Biochemist: One lysine stands out on this mostly hydrophobic, helical site. The target is a TetR-like C-terminal domain-containing protein from Paenibacillus, and the binder is a nanobody.

Target: MLFEHIYEHSAIYTVFMKSDMLIVLREKMFIALKKISTEELVYTRKDIDEELLIIYSLNALLGLIFHWVESSFKHSPAYMQEQLVKIINYHPTVAKTAIKGSTKR

Starting nanobody: EVQLVESGGGLVQAGGSLRLFCAASGFTFDELLDAWLRQAPGKRREWVALIFSDGEPHYADSVKDRFTISRDNAKNTVSLQMNSLKPEDTAIYFCARFDFFFPVLWGQGTQVTVSS

Co-folded model of the target and the binder:
């Protein structure tokens, strides 16, 4: 499990938490993961621009991971994994519906 | 078996220099970064310097311009040159190797003591 793997090694992320190095670490991880995604994966959907798919997917994943790190791992790894799966399958409704239902959160 | 071993610590007068070494046995350079961290008595462990796999170094503000991190890929070693040492640099210094997909490797630590 990706989130459990990250959590098991959270000590190093905690050391960088209050410094600019967390941002640099994220950028280096993006570059490494993009290289892997470009060079080692096979994409079967021809109607999707592969570069855009990779940029979108990696930034979304890293954004979720690093928000979790910055919250001092507030949620459990299992909760993070469960929420990631739900987010991936989410198809939001049109903003008109959201405006119509505008109440407290 | 992979292991990090620090060396080069010791007692030094304020204003002096030390060079720390971190050697990795049985491992090649597939890391995202190597780092030096330190922990003074009663304080949290803090990062000091790191060097990315592409050779790009970064330093904590407290040691910038006094410490230099370097890597020797042929010998699979990382070193920390510490100049103009101050009593506040007194700590146990640890090296660490980090890769996103593998456990963080830690050394056992080496004591650096700077006397006034």
């Amino acid at each position: 499990m990706l989130f459990e793997h990250i959590y098991e090694h959270s000590a190093i992320y905690t050391v960088f938490m209050k410094s600019d190095m967390l941002i640099v670490l994220r950028e280096k991880m993006f570059i490494a993961l993009k290289k892997i995604s470009t060079e080692e994966l096979v994409y079967t959907r021809k109607d999707i621009d592969e570069e855009l798919l990779i940029i979108y997917s990696l930034n979304a994943l890293l954004g979720l991971i690093f928000h979790w790190v910055e919250s001092s791992f507030k949620h459990s790894p299992a909760y993070m994994q469960e929420q990631l799966v739900k987010i991936i399958n989410y198809h939001p409704t049109v903003a008109k519906t959201a405006i119509k239902g505008s109440t407290k959160r | 078996e992979v292991q990090l071993v620090e060396s080069g610590g010791g007692l030094v007068q304020a204003g002096g220099s030390l060079r720390l070494f971190c050697a990795a046995s049985g491992f090649t350079f597939d890391e995202l970064l190597d780092a030096w961290l330190r922990q003074a008595p009663g304080k949290r462990r803090e990062w000091v310097a790191l060097i990315f796999s592409d050779g790009e170094p970064h330093y904590a503000d407290s040691v910038k311009d006094r410490f230099t991190i370097s890597r020797d890929n042929a010998k699979n070693t990382v070193s920390l040159q510490m100049n103009s040492l101050k009593p506040e640099d007194t700590a146990i210094y640890f090296c660490a190797r980090f890769d996103f997909f593998f456990p963080v490797l830690w050394g056992q630590g080496t004591q650096v003591t700077v006397s006034s």

Structural biologist: That is the target's Lys28, numbering each chain sequentially rather than by an antibody scheme. All the structures and binding effects here are computed, not measured. Each mutant is compared with the baseline, the best design so far.

Biochemist: Does Asp54→Phe/Phe98→Lys improve recognition of the target?

Structural biologist: No, predicted recognition worsens. In the baseline, Asp54 in CDR2 forms a salt bridge with the target's Lys28, and Phe98 in CDR3 rests on its Ile12 and Tyr13. The mutant has no reliable pose, but losing a charge pair and putting a charge against a greasy surface could both hurt.

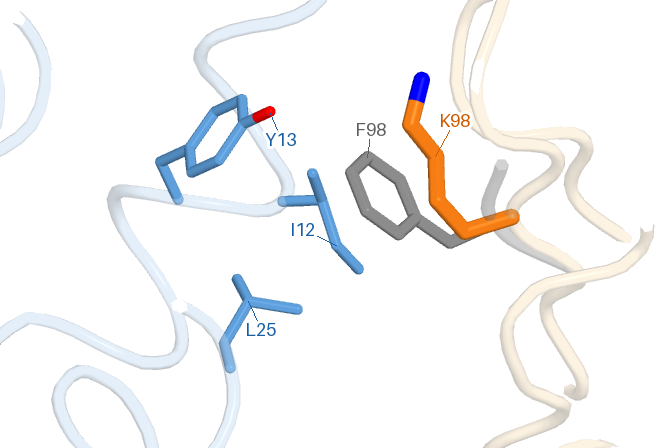
Phe98→Lys overlaid on the baseline pose near Ile12, Tyr13 and Leu25, with the old side chain gray, the new one orange and target residues blue. Throughout, dashed lines are the polar contacts of just the one model drawn; the discussion ignores those that don't recur across predictions.

Biochemist: Suppose we introduce Phe52→Ile/Phe100→Tyr. What happens to binding?

Structural biologist: Predicted binding decreases. Phe52 in CDR2 covers the target's Met21, Val24 and Lys28. Phe100 in CDR3 touches target Leu2, Ile6 and Met29, and its backbone hydrogen-bonds to His5. The mutant's placement is uncertain, so I can't blame either the lost ring or the added hydroxyl.

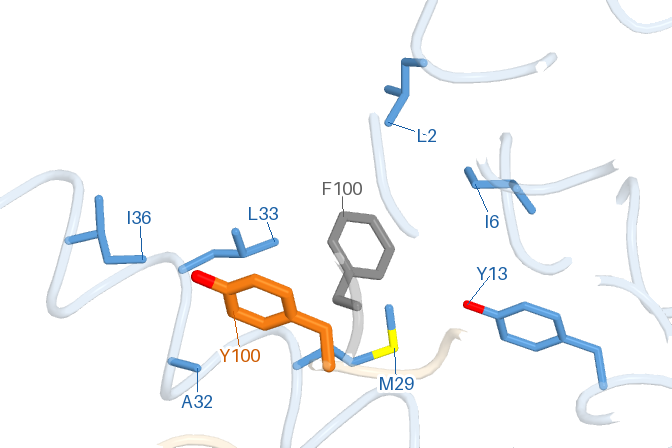
Phe100→Tyr overlaid on the baseline pose, near target Leu2, Ile6 and Met29.

Biochemist: How would Leu32→Ile/Val104→Leu change engagement?

Structural biologist: It weakens modelled engagement. Leu32 in CDR1 lies against the target's Lys28, and Val104 in CDR3 against its His9 and Ile12. Both swaps stay hydrophobic, so shape may matter, though no dependable pose shows how.

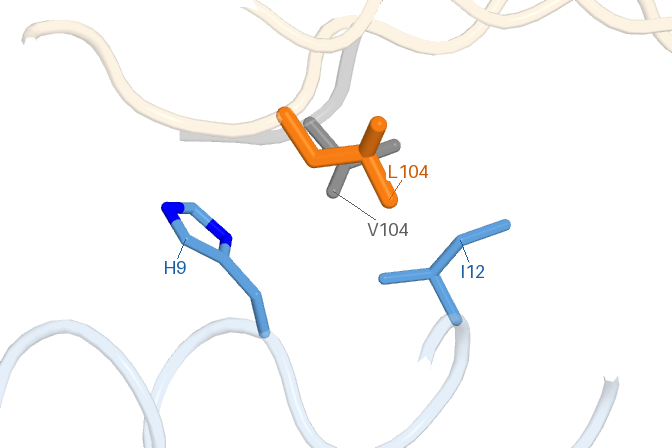
Val104→Leu beside target His9 and Ile12.

Biochemist: Evaluate Phe52→Trp/Phe100→Thr: better, worse or equivalent?

Structural biologist: A worse binder, by prediction, with no settled pose. Tryptophan may crowd the target's Met21 and Val24, while threonine offers less surface to its Leu2, Ile6 and Met29.

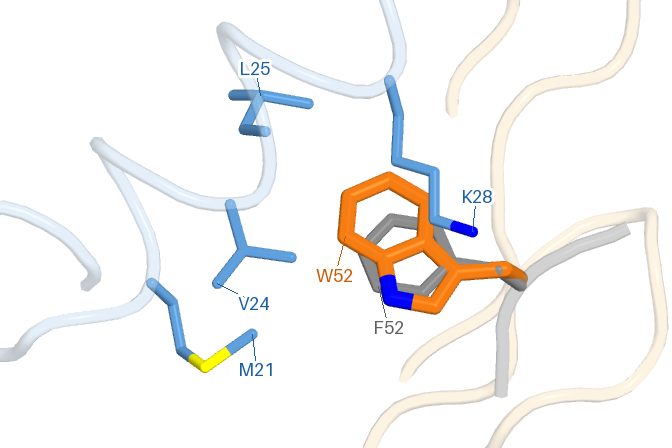
Phe52→Trp beside target Met21, Val24, Leu25 and Lys28.

Biochemist: Will Leu50→His/Phe101→Met let the binder engage more strongly?

Structural biologist: No, less strongly in the model. Leu50 in CDR2 meets the target's Phe16 and Met21, and Phe101 in CDR3 meets its Leu33 and Ile36. The new contacts are unclear, but polar histidine and flexible methionine may suit those patches less well.

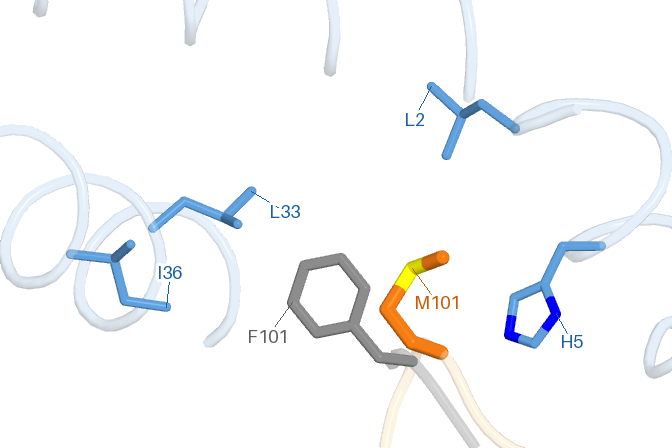
Phe101→Met overlaid on the baseline pose, near target Leu33 and Ile36.

Biochemist: Does Phe100→Gly/Pro103→Leu make this a weaker binder?

Structural biologist: Yes, it is predicted to be weaker and cannot be placed reliably. Glycine gives up all of Phe100's side-chain packing, while Pro103 only grazes the target's His9. Adding glycine and removing proline together might leave CDR3 too loose.

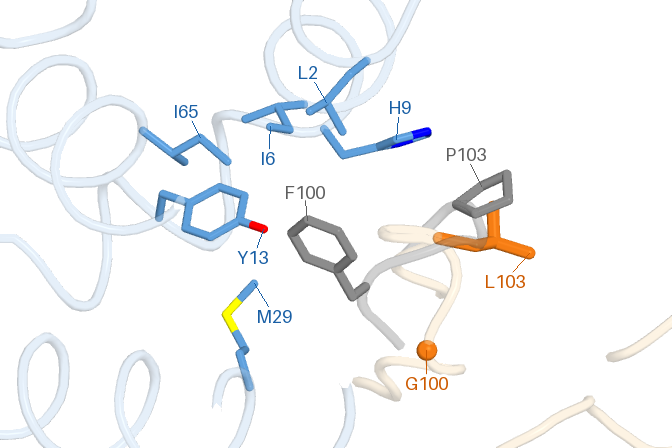
Phe100→Gly/Pro103→Leu overlaid on the baseline pose, near target Ile6, His9 and Met29.

Biochemist: Is recognition improved by Leu32→Ile/Phe101→Leu?

Structural biologist: No, computed recognition worsens, again without a trustworthy pose. Isoleucine moves the branch point next to the target's Lys28, and leucine takes the ring away from its Leu33 and Ile36. Either could spoil the fit.

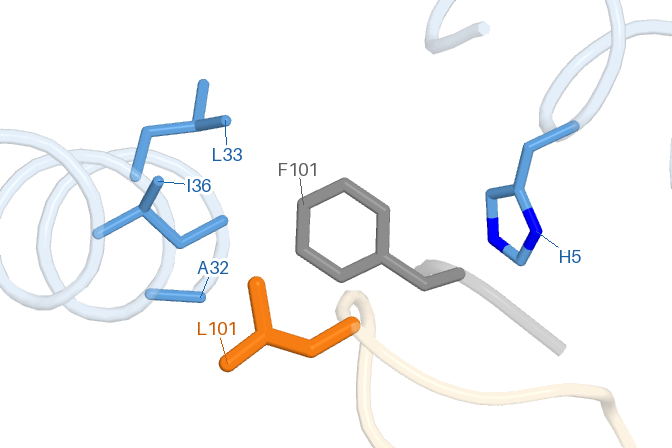
Phe101→Leu beside target Ala32, Leu33 and Ile36.

Biochemist: What happens to binding with Leu50→Arg/Phe52→Tyr?

Structural biologist: It is expected to decrease. These CDR2 positions share the target's Met21, and the swaps bring a charge and a hydroxyl to largely nonpolar surroundings. That is a plausible cost, though the mutant's pose is unresolved.

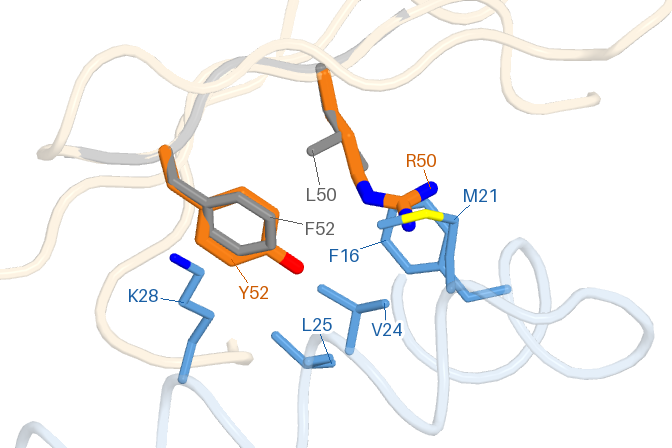
Leu50→Arg/Phe52→Tyr overlaid on the baseline pose, near target Phe16, Met21 and Val24.

Biochemist: How does Phe52→Asn/Pro103→Leu affect engagement?

Structural biologist: Predicted engagement weakens, and no clear pose emerges. A small, polar asparagine probably cannot cover the target's Met21 and Val24 as the ring does. The leucine near target His9 may also contribute.

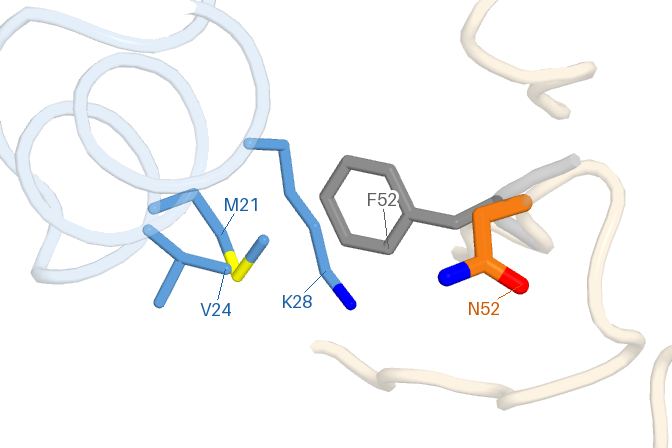
Phe52→Asn overlaid on the baseline pose, near target Met21, Val24 and Lys28.

Biochemist: Is Phe98→Thr/Phe102→Leu better, worse or equivalent?

Structural biologist: Worse, as modelled. CDR3 loses two rings, one on the target's Ile12 and Tyr13, the other just brushing its His5. Lost packing is a reasonable guess, but the mutant's position is too uncertain to confirm it.

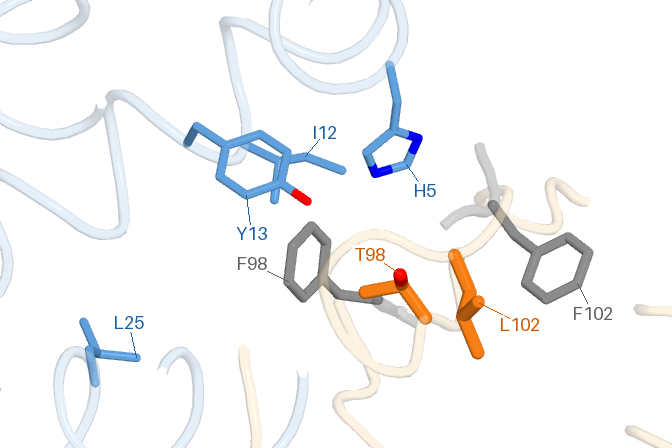
Phe98→Thr/Phe102→Leu beside target His5, Ile12 and Tyr13.

Biochemist: Will Glu31→Tyr/Pro103→Ser give stronger engagement?

Structural biologist: Yes, stronger by prediction, and this becomes the baseline. Ser103 hydrogen-bonds to the target's His5, where proline only skimmed His9. Position 31 in CDR1 has no consistent contact before or after, though an indirect effect is possible.

The interface also rearranges. Binder Phe100 leaves target His5 and Met29 and picks up Ala32 and Ile36, while binder Leu32 reaches Met29. Framework Arg44 no longer sits near the like-charged target Lys18.

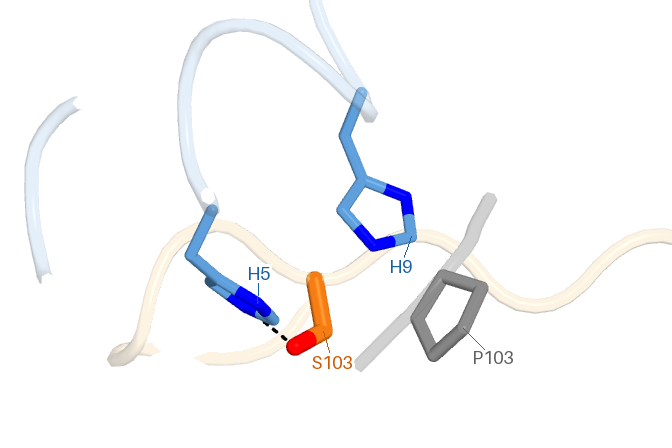
Pro103→Ser beside target His5 and His9.

Biochemist: Does Phe52→Tyr/Ser103→Asp weaken binding?

Structural biologist: Yes, it is predicted to be far weaker, with no credible pose. Phe52 now lies on the target's Met21, Val24, Leu25 and Lys28, where a hydroxyl may be unwelcome. Aspartate also replaces the neutral partner of target His5 with a charge.

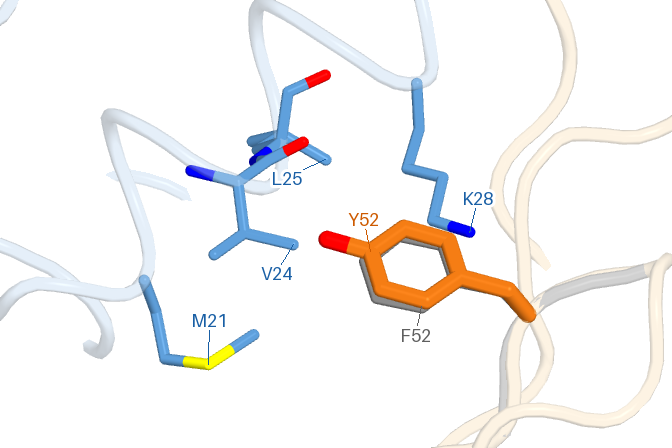
Phe52→Tyr overlaid on the baseline pose, near target Met21, Val24, Leu25 and Lys28.

Biochemist: Does His58→Tyr/Phe100→Pro improve recognition?

Structural biologist: Yes, predicted recognition improves, and both swaps carry forward. Tyr58 in CDR2 keeps histidine's contact with the target's Met21 and adds Val24. Pro100 holds on to target Ala32 and Leu33 but gives up Ile36. Binder Phe101 regains Leu33 and Ile36, and Val104 reaches the target's Tyr13. Proline may brace the loop while making room for its neighbor, though the gain could equally come from tyrosine.

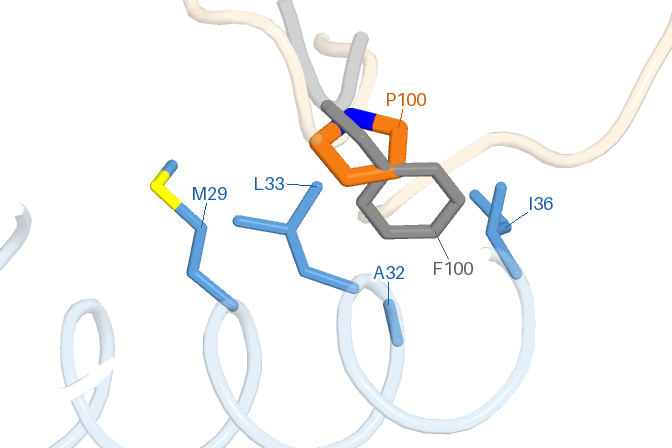
Phe100→Pro beside target Ala32, Leu33 and Ile36.

Biochemist: Suppose we add Glu56→Asp/Pro57→Ile. What does binding do?

Structural biologist: Computed binding increases, making this the baseline. In CDR2, the shorter Asp56 keeps the salt bridge to the target's Lys28 and now also nestles against it. Position 57 has no lasting contact either way, but losing proline may let the backbone adjust. Elsewhere, framework Leu37 picks up target Val15, and the backbone of binder Phe102 hydrogen-bonds to target Tyr13. I can't divide the credit between the swaps.

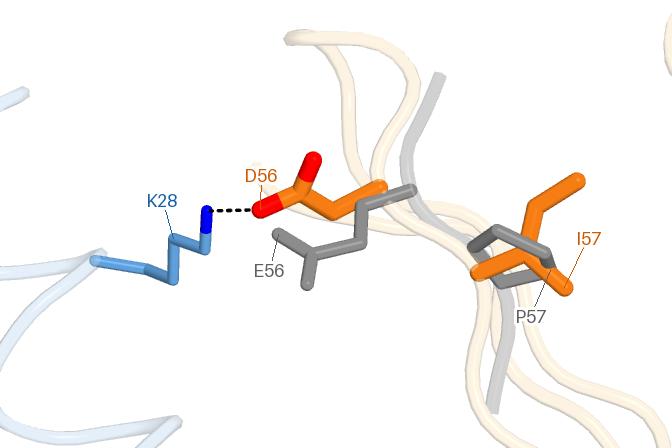
Glu56→Asp/Pro57→Ile with target Lys28.

Biochemist: How would Pro100→Asp/Ser103→Leu change engagement?

Structural biologist: It greatly weakens predicted engagement. Asp100 makes only glancing contact with the target's Ala32, Leu33 and Ile36, a nonpolar patch ill suited to a charge. Leu103 lies against target His5 and bonds to it through the backbone, but the serine hydroxyl is gone. Binder Phe101 loses its own backbone bond to His5, and Val104 slips off target Tyr13.

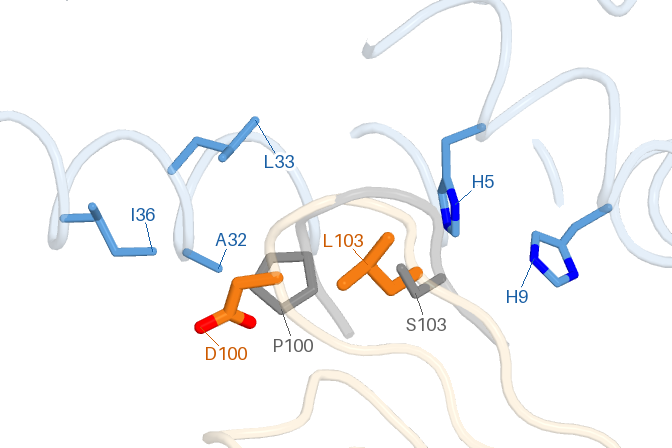
Pro100→Asp/Ser103→Leu beside target His5, Ala32, Leu33 and Ile36.

Biochemist: Evaluate Leu50→Val/Ser103→Trp.

Structural biologist: A worse binder in the prediction. Val50 still touches the target's Phe16 and Met21, so the contacts reveal no loss there. Trp103 leans on target His5 instead of hydrogen-bonding to it, and the backbone bond to His5 passes from binder Phe101 to Phe102. Bulk at 103 may nudge the loop out of place.

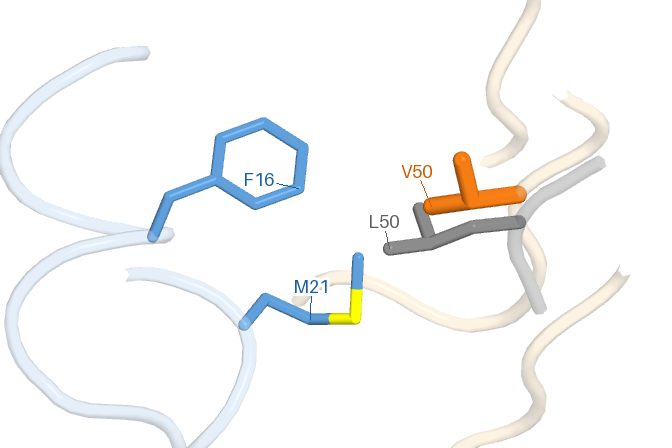
Leu50→Val beside target Phe16 and Met21.

Biochemist: Will Asp54→Phe/Phe102→Met let the binder engage more strongly?

Structural biologist: No, it is expected to engage less strongly. Phe54 trades the salt bridge to target Lys28 for contact with target Ile31 and Ala32. In this baseline, Phe102 sits among the target's Ile6, Tyr13, Met29, Leu62, Ile65 and Phe66. Met102 keeps only Tyr13 and Met29, adds Phe16 and Leu25, and loses the backbone bond to Tyr13, so it seems to fill that pocket less well. Binder Leu37 also loses target Val15, and Phe101 its bond to target His5.

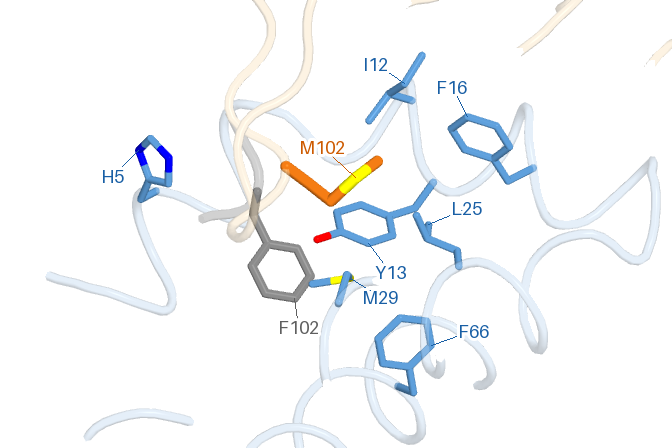
Phe102→Met among target Tyr13, Phe16, Leu25, Met29 and Phe66.

Biochemist: Which design is best overall?

Structural biologist: The one carrying Glu31→Tyr/Glu56→Asp/Pro57→Ile/His58→Tyr/Phe100→Pro/Pro103→Ser. It is predicted to be far better than the start, although its modelled interface is only moderately certain.

Final nanobody: EVQLVESGGGLVQAGGSLRLFCAASGFTFDYLLDAWLRQAPGKRREWVALIFSDGDIYYADSVKDRFTISRDNAKNTVSLQMNSLKPEDTAIYFCARFDPFFSVLWGQGTQVTVSS

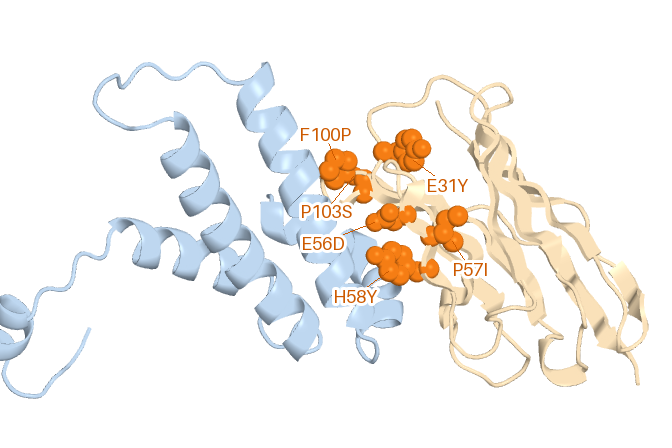
The final complex, with the target pale blue, the binder pale orange and side chains that differ from the start as orange spheres.

Biochemist: So what does this target want from a binder?

Structural biologist: The predictions favor a hydrophobic CDR3 with one small polar anchor. Phe102 fills the pocket between the target's Tyr13, Met29 and Phe66, Phe98 and Val104 cover its Ile12 and Tyr13, and Pro100 and Phe101 cover its Ala32, Leu33 and Ile36. Ser103 hydrogen-bonds to target His5.

They also favor nonpolar or aromatic side chains at binder positions 50, 52 and 58, as Leu, Phe and Tyr, with framework Leu37 and Trp47, over the target's stretch from Val15 to Val24. Target Lys28 is best met by the two acids Asp54 and Asp56, with binder Leu32 alongside.

The predictions argue against charges at binder positions 50, 98 and 100, bulk or charge at 103, and replacing Asp54 or the rings at 52, 98, 101 and 102. Every swap comes paired with another, so these preferences for single positions remain inferences.